Scientist: What is the target, and where does the binder sit?

Colleague: It is a FAS1-like dehydratase domain-containing protein from Dermabacter, possibly just one domain of it. The minibinder pairs a strand with an exposed target strand and lays a helix against the neighbouring helices and loops. All structures and binding outcomes here are computed, not measured.

Scientist: The target sequence is: MASPHPDFAGRVYESGPSVRVSETKIREFAAATGNTHAFTTSEEAAREAGYSAIVAPPTFLVTLAQAEEARYINDPEAGIDFSRVVHSEESFELERAIVAGDELIPTLTVEAVKQVGPHAMVTTRVDFMDHAKAHVASVRSSLVVRGEEG

The starting binder is: GVKVLKKLLKKVVDGDIEVEVEAKSDTELRARVSSKKGVLSGTVTIKSPLSLTVNFDLNEEVLKLSPEEFKKLYQKMLAAIAAMIIVEDDNN

Predicted structure:
């Protein structure tokens, strides 16, 4: 059973492809809780507040970040056993609100790979940029990959 | 008469996820989030509508979840946190 390879620390995956923020997926994400903010569910309310479309809640970005994280987790050279992965921390840092129809270019970086006792701790970062090359948001994930235990 | 009486707000979201505010200050809000069965729980720290961090409690029961079960519950908890942010903004 392989363990996360430390040589992946600092690895940057090829950017893209562009992802469009889907109104339908925003609404589905919001509906999962039964609570809705007007800016997330009403285009009229969002526009009255100065947004060009309904607003994605910041944690919605996890859906986009997980798609990029999978490139590392499923990389056969990375040594990741997905059945042993749990997320221990998720951080969201946005430069601005993200709305339906935004097109974002993701870039996945493996920030750190550390052995801690029988487990490895891995930090990944997904940076989202727009087509003007402006930074829009970062999502950081801390993962614990459990080691083999008899 | 002061608006501090809102600091003990409790949110129940869809019946599967509980969110309970622990602390609120001028610079951040901290809350506990948990599934109803208690398998997944954690602490969310919200510094602004644009900046937040969730730290999940790791335990043996979390490790027994299939990857798909974990992902479903994890995303549902993140959505519940989002609803809490939206509610706080509506009160301004």
């Amino acid at each position: 059973m392989a363990s996360p390879h430390p040589d992946f620390a600092g690895r940057v995956y090829e950017s893209g492809p562009s992802v469009r923020v889907s109104e339908t997926k925003i609404r589905e994400f919001a509906a999962a809780t039964g609570n809705t903010h007007a800016f997330t569910t009403s285009e009229e309310a969002a526009r009255e507040a100065g947004y060009s479309a309904i607003v994605a809640p910041p944690t919605f970005l996890v859906t986009l970040a997980q798609a990029e994280e999978a490139r590392y987790i499923n990389d056969p050279e990375a040594g990741i056993d997905f059945s042993r992965v749990v997320h221990s921390e998720e951080s969201f840092e946005l430069e601005r609100a993200i709305v339906a129809g935004d097109e974002l270019i993701p870039t996945l970086t493996v920030e750190a790979v550390k052995q801690v006792g029988p487990h490895a701790m891995v930090t990944t970062r997904v940076d989202f940029m727009d087509h003007a090359k402006a930074h829009v948001a970062s999502v950081r994930s801390s993962l614990v990959v459990r080691g083999e235990e008899g | 008469g002061v608006k501090v009486l809102k600091k003990l707000l409790k949110k129940v979201v869809d019946g599967d996820i509980e969110v309970e505010v622990e602390a609120k200050s001028d610079t951040e809000l901290r809350a506990r989030v948990s599934s109803k069965k208690g398998v997944l729980s954690g602490t969310v720290t919200i510094k602004s509508p644009l900046s937040l961090t969730v730290n999940f409690d790791l335990n043996e029961e979390v490790l027994k979840l299939s990857p798909e079960e974990f992902k479903k519950l994890y995303q549902k908890m993140l959505a519940a946190i989002a609803a809490m942010i939206i509610v706080e903004d509506d009160n301004n």

Binder Tyr74 lies in the second helix, against target His87 and hydrogen-bonded to Glu90. Is the target predicted to be bound less tightly after changing tyrosine 74 to phenylalanine?

Colleague: No, more tightly, the prediction says, so this becomes the running best. The ring still touches both residues and adds target Val62. The hydroxyl's bond seems dispensable in this partly nonpolar spot.

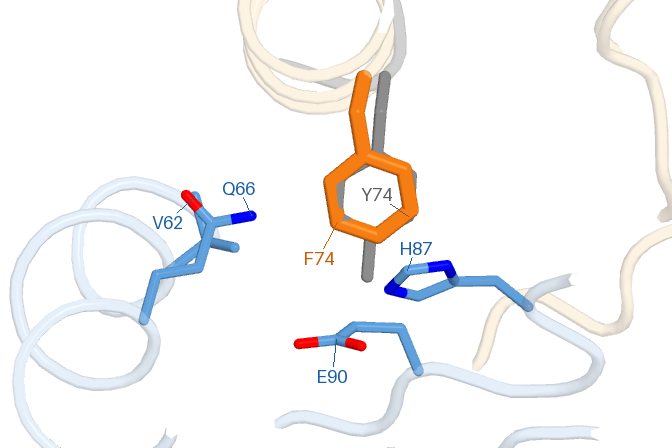
Tyrosine 74 to phenylalanine near target Val62, His87 and Glu90, with the old side chain gray, the new one orange and target residues blue. These views use one predicted model apiece and draw its polar contacts as dashes; the text counts only contacts that most of the models share.

Scientist: Phe70, in the same helix, rests on target His87. What does phenylalanine 70 to glutamate do to computed affinity?

Colleague: Nothing meaningful; predicted affinity holds steady, and the running best stays. A hydrogen bond to His87 replaces the packing, apparently an even trade.

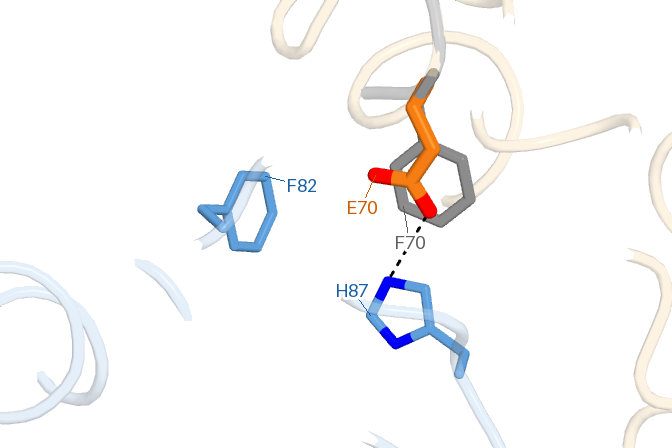
Phenylalanine 70 to glutamate, with target Phe82 and His87.

Scientist: Phe56, on the pairing strand, touches target His87, Ser88 and Glu89, with a backbone bond to Ser88. I'm curious whether phenylalanine 56 to methionine is predicted to leave the target bound more firmly.

Colleague: No, less firmly in the model, so it is dropped. Methionine keeps only the Ser88 contacts, perhaps because a flexible chain covers this strand less well than a ring.

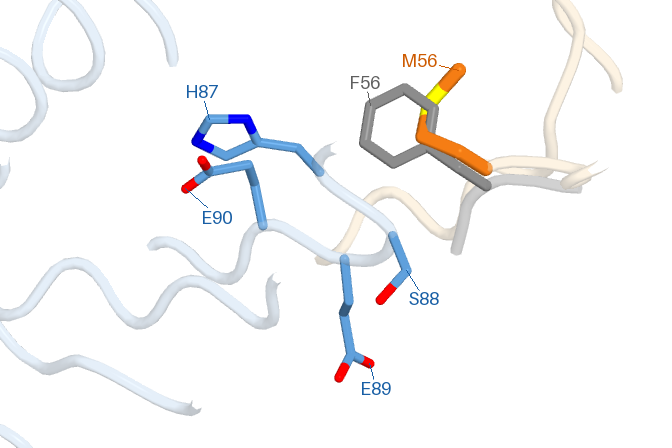
Phenylalanine 56 to methionine, with target His87, Ser88 and Glu89.

Scientist: A candidate combines phenylalanine 56 to proline, leucine 63 to tryptophan, phenylalanine 70 to glutamate and lysine 71 to phenylalanine. Leu63, in the first helix, touches target Arg84 and Val86, while Lys71 grazes Gln66. Can this be regarded as beneficial?

Colleague: Yes, it is predicted to be, and all four carry forward. Trp63 lies on target Val86, Val144 and Arg146, and Phe71 on Gln66, Phe82 and His87. Glu70 bonds to His87's side chain and backbone. Pro56 touches His87 and Ser88 but, lacking an amide hydrogen, loses the backbone bond. The added aromatic surface may explain the gain, though no single change can be credited.

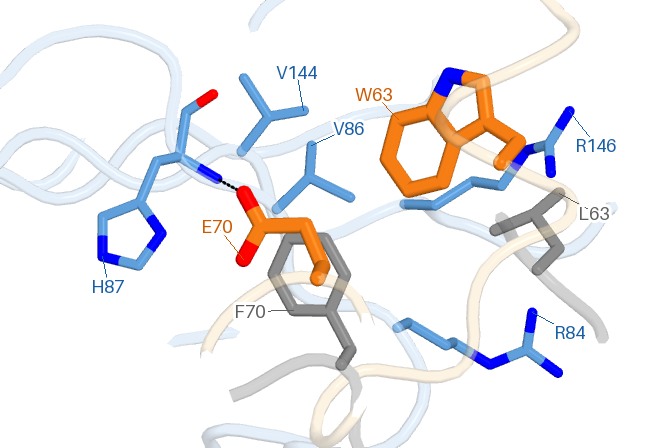
Leucine 63 to tryptophan and phenylalanine 70 to glutamate, the old binder overlaid on the new pose, with target Val86, His87, Val144 and Arg146.

Scientist: Gln75, in the second helix, brushes target Phe29 and Thr63. Is weaker binding predicted for glutamine 75 to histidine?

Colleague: No, comparable binding is expected, so glutamine stays. Histidine hydrogen-bonds to target Gln66, which seems to add little.

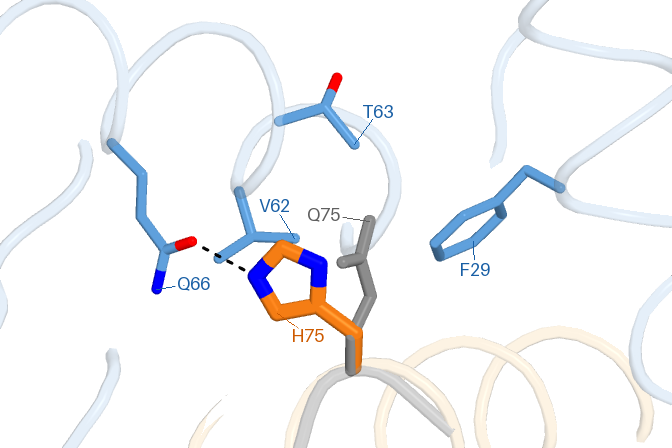
Glutamine 75 to histidine, with target Phe29, Thr63 and Gln66.

Scientist: Further along, Leu78 nestles against target Thr59, Val62 and Phe92, its backbone bonded to Thr59. Is leucine 78 to methionine expected to loosen binding?

Colleague: No, it is modelled as equally tight, and leucine stays. Methionine keeps all those contacts, so either greasy chain appears to fit.

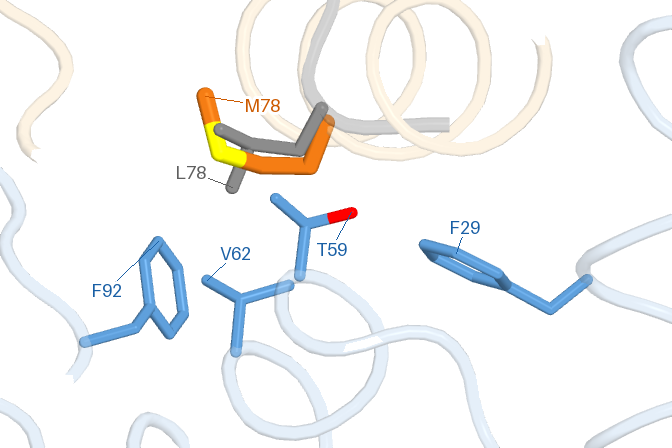
Leucine 78 to methionine, with target Thr59, Val62 and Phe92.

Scientist: Take glutamate 70 to aspartate, phenylalanine 71 to tyrosine, alanine 79 to valine and glutamate 88 to valine. The first two share target His87, helical Ala79 meets Phe29 and Thr33, and Glu88, on the final strand, skims Tyr51. What happens to predicted affinity?

Colleague: Computed affinity holds steady, and none is kept. Asp70 retains the bonds to target His87, Tyr71 bonds to Gln66 but leaves Phe82, Val79 adds Ala32, and Val88 reaches Phe39. Gains and losses may cancel.

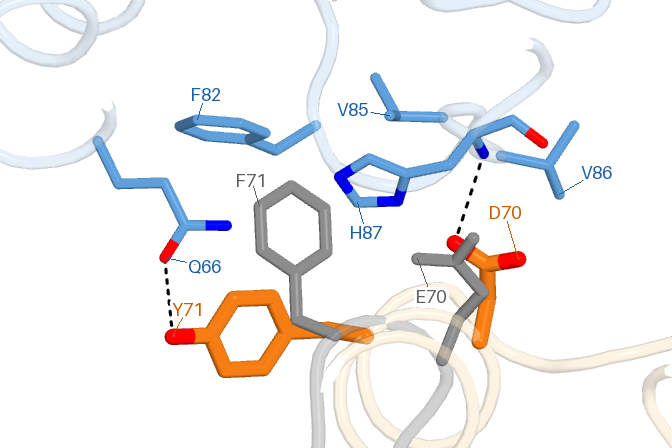
Glutamate 70 to aspartate and phenylalanine 71 to tyrosine, with target Gln66, Phe82, Val86 and His87.

Scientist: Glu68, early in the second helix, only grazes target Phe82. Does glutamate 68 to lysine give a firmer modelled hold?

Colleague: No, the predicted hold is just as firm, so it is set aside. Lysine finds no lasting partner, suggesting that charge matters little here.

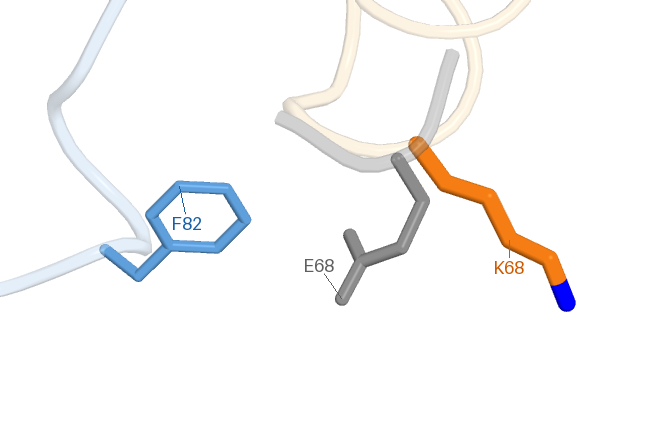
Glutamate 68 to lysine, with target Phe82.

Scientist: Lys11, on the binder's second strand, lightly touches target Thr33 and Gly34. Is lysine 11 to asparagine beneficial?

Colleague: No, it is computed to be inconsequential, and lysine stays. Asparagine bonds to Thr33's backbone, probably too exposed a spot to matter.

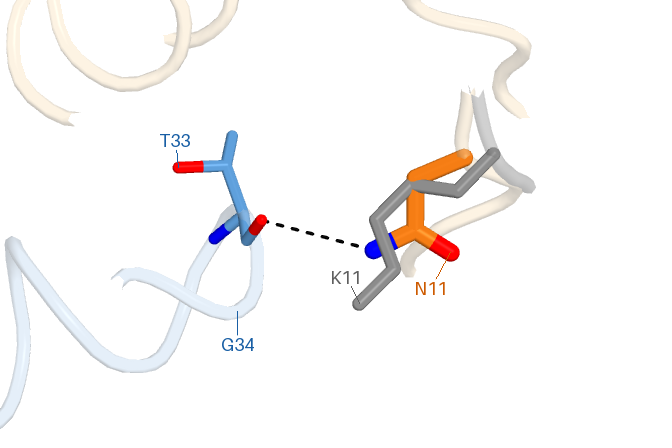
Lysine 11 to asparagine, with target Thr33 and Gly34.

Scientist: Consider phenylalanine 74 to leucine, leucine 78 to isoleucine, glutamate 88 to leucine and aspartate 89 to leucine. Phe74 covers target His87 and Glu90, Leu78 reaches Phe92, and Asp89 bonds through its backbone to Tyr51, which Glu88 skims. Is weaker binding expected?

Colleague: Yes, far weaker binding is predicted, and all four are discarded. Leu74 loses target Glu90, Ile78 loses Phe92 and the Thr59 bond, and the leucines at 88 and 89 make no stable contact. Poorer packing at the centre is a likely cause, but the changes aren't separated.

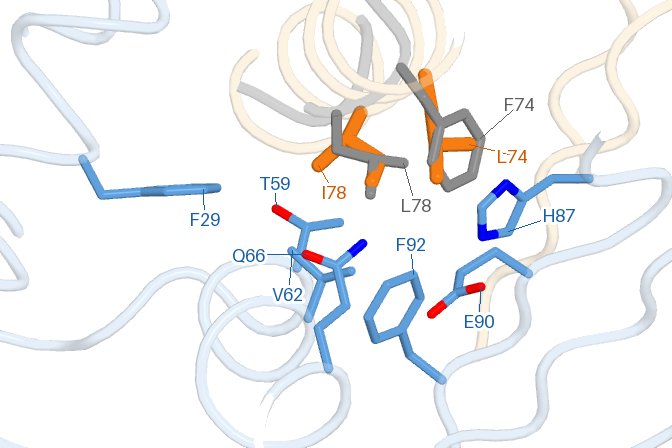
Leucine 78 to isoleucine and phenylalanine 74 to leucine, with target Thr59, Val62, His87, Glu90 and Phe92.

Scientist: Glu60, in the first helix, just reaches target Arg146. Will modelled binding be less tight after glutamate 60 to leucine?

Colleague: No, equally tight by prediction, and the running best stands. Leucine has no consistent contact, so the nearby opposite charges probably contribute little.

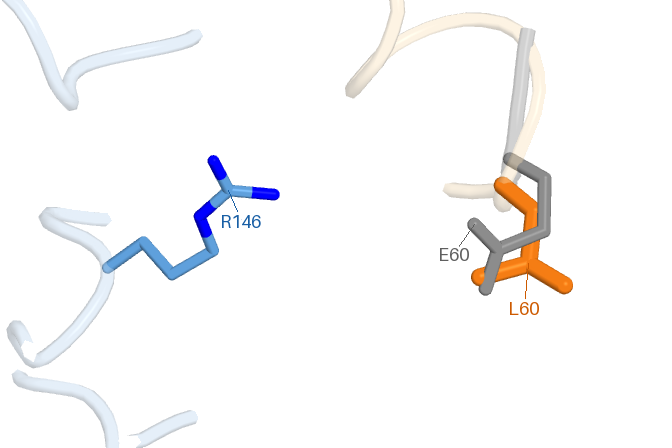
Glutamate 60 to leucine, with target Arg146.

Scientist: Back at Lys11, beside target Thr33 and Gly34, what does lysine 11 to valine do?

Colleague: Nothing meaningful to predicted affinity, so it isn't adopted. Valine merely brushes Thr33, consistent with a peripheral position.

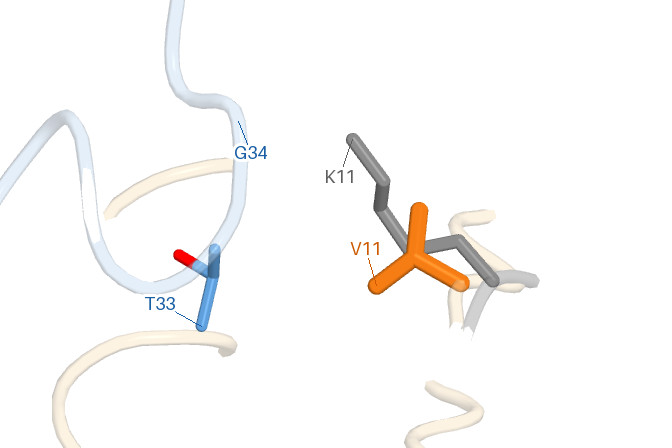
Lysine 11 to valine, with target Thr33 and Gly34.

Scientist: Gln75 still skims target Phe29 and Thr63. I'd appreciate your insight on whether glutamine 75 to arginine is expected to bind more firmly.

Colleague: No, just as firmly in the model, so glutamine remains. Like histidine, arginine bonds to target Gln66 without evident benefit.

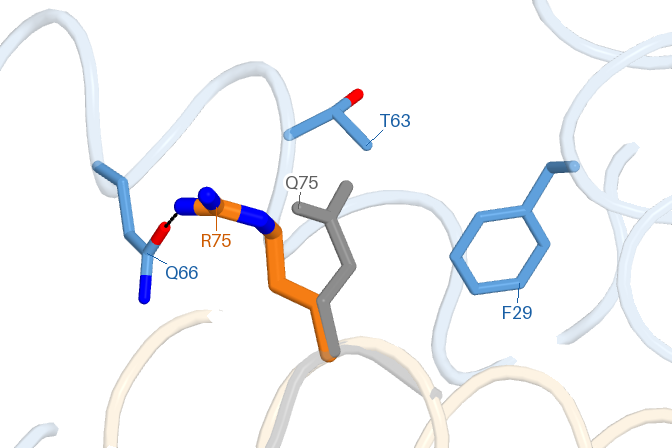
Glutamine 75 to arginine, with target Phe29, Thr63 and Gln66.

Scientist: Another candidate has leucine 58 to methionine, alanine 79 to aspartate, methionine 84 to asparagine and glutamate 88 to arginine. Leu58, in a loop, touches target Ser88, Ala79 meets Phe29 and Thr33, Met84 has no regular partner, and Glu88 skims Tyr51. Is the set beneficial?

Colleague: No, it is predicted to be detrimental and is dropped. Met58 adds target Val86 and Val144, but Asp79 loses Phe29 and the Thr33 bond. Asn84 and Arg88 offer little contact. A charge beside Phe29's ring may be costly, though that isn't isolated.

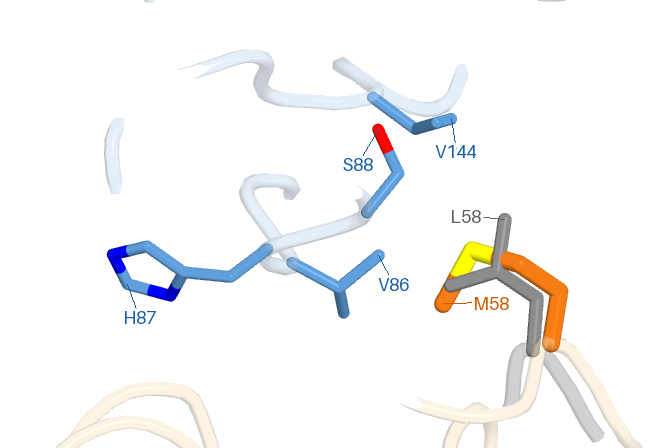
Leucine 58 to methionine, with target Val86, Ser88 and Val144.

Scientist: Asp89 leans on target Tyr51 and bonds to it through the backbone. Is weaker binding predicted for aspartate 89 to methionine?

Colleague: No, comparable binding is expected, and aspartate stays. The bond survives while packing shifts to target Arg96 and Ala97, seemingly a fair exchange.

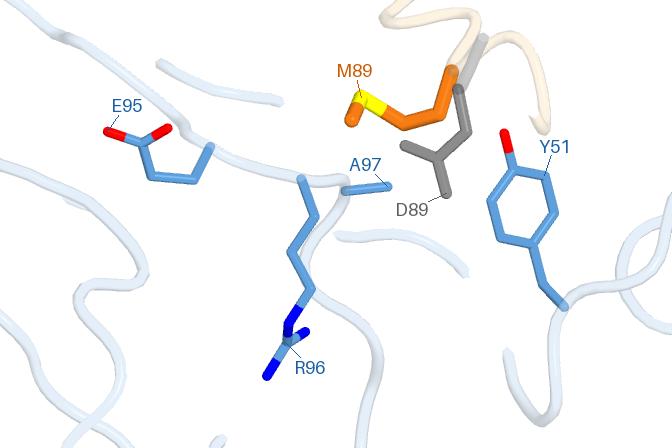
Aspartate 89 to methionine, with target Tyr51, Arg96 and Ala97.

Scientist: Asn55, on the pairing strand, hydrogen-bonds to target Glu89 and the backbone of Ser88. Is asparagine 55 to isoleucine expected to loosen binding?

Colleague: Yes, looser binding is predicted, so asparagine stays. Isoleucine touches Glu89, but its nonpolar side chain cannot supply either bond, which likely explains the loss.

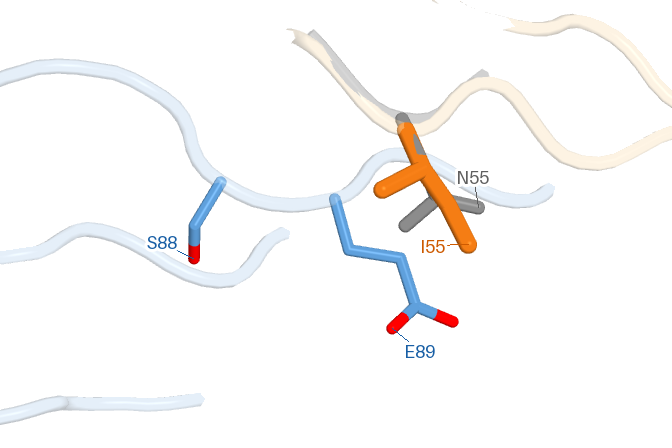
Asparagine 55 to isoleucine, with target Ser88 and Glu89.

Scientist: With Lys11 still grazing target Thr33 and Gly34, what does lysine 11 to arginine do?

Colleague: Computed affinity holds steady, and lysine is retained. Arginine bonds to both backbones, but water probably competes well at this rim.

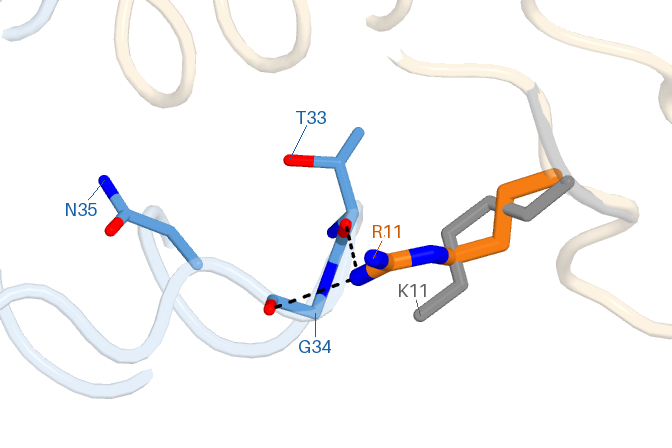
Lysine 11 to arginine, with target Thr33, Gly34 and Asn35.

Scientist: Ile85, in the loop after the second helix, rests on target Pro58. Is isoleucine 85 to glycine predicted to leave the target bound more firmly?

Colleague: Yes, more firmly by prediction, and it is kept. Glycine only brushes target His37, while binder Leu52 trades target Pro58 for Thr59. The contacts don't explain the gain, though glycine might relieve strain in the loop.

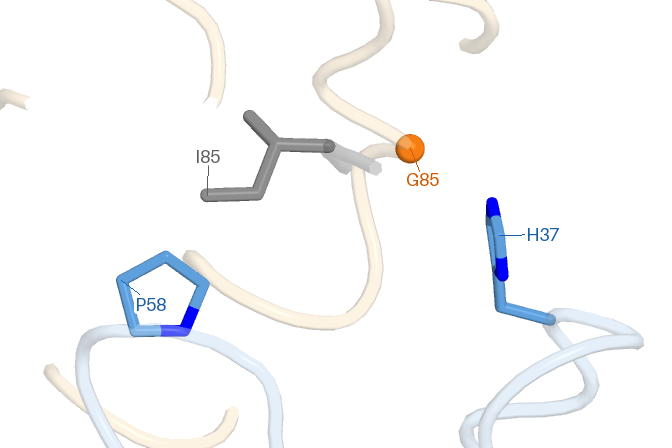
Isoleucine 85 to glycine, with target His37 and Pro58.

Scientist: Which design is best overall?

Colleague: That last candidate, carrying Pro56, Trp63, Glu70, Phe71, Phe74 and Gly85. It is predicted to bind far better than the start, with a confidently modelled interface.

Its sequence is: GVKVLKKLLKKVVDGDIEVEVEAKSDTELRARVSSKKGVLSGTVTIKSPLSLTVNPDLNEEVWKLSPEEEFKLFQKMLAAIAAMGIVEDDNN

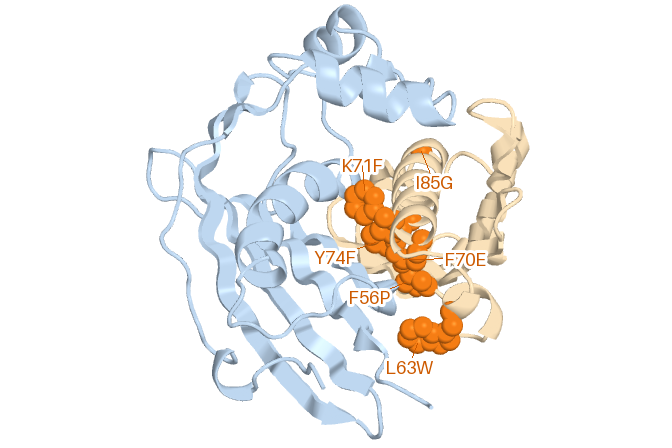
The final complex, target pale blue and binder pale orange, with side chains that differ from the start as orange spheres.

Scientist: So what does this target want from a binder?

Colleague: The predictions favor backbone pairing of binder residues 50, 52 and 54 with target Leu94, Phe92 and Glu90, beside a hydrogen-bonding asparagine at 55. They favor phenylalanine at 74 over target His87 and Glu90, leucine or methionine at 78 against Thr59, Val62 and Phe92, and glycine at 85. Aromatics at 63 and 71, proline at 56 and glutamate at 70 are supported as a group.

They disfavor isoleucine at 55 and, relative to phenylalanine, methionine at 56. With less certainty, they argue against leucine at 74, isoleucine at 78 and aspartate at 79. Extra hydrogen bonds from 11 or 75 bring no predicted gain.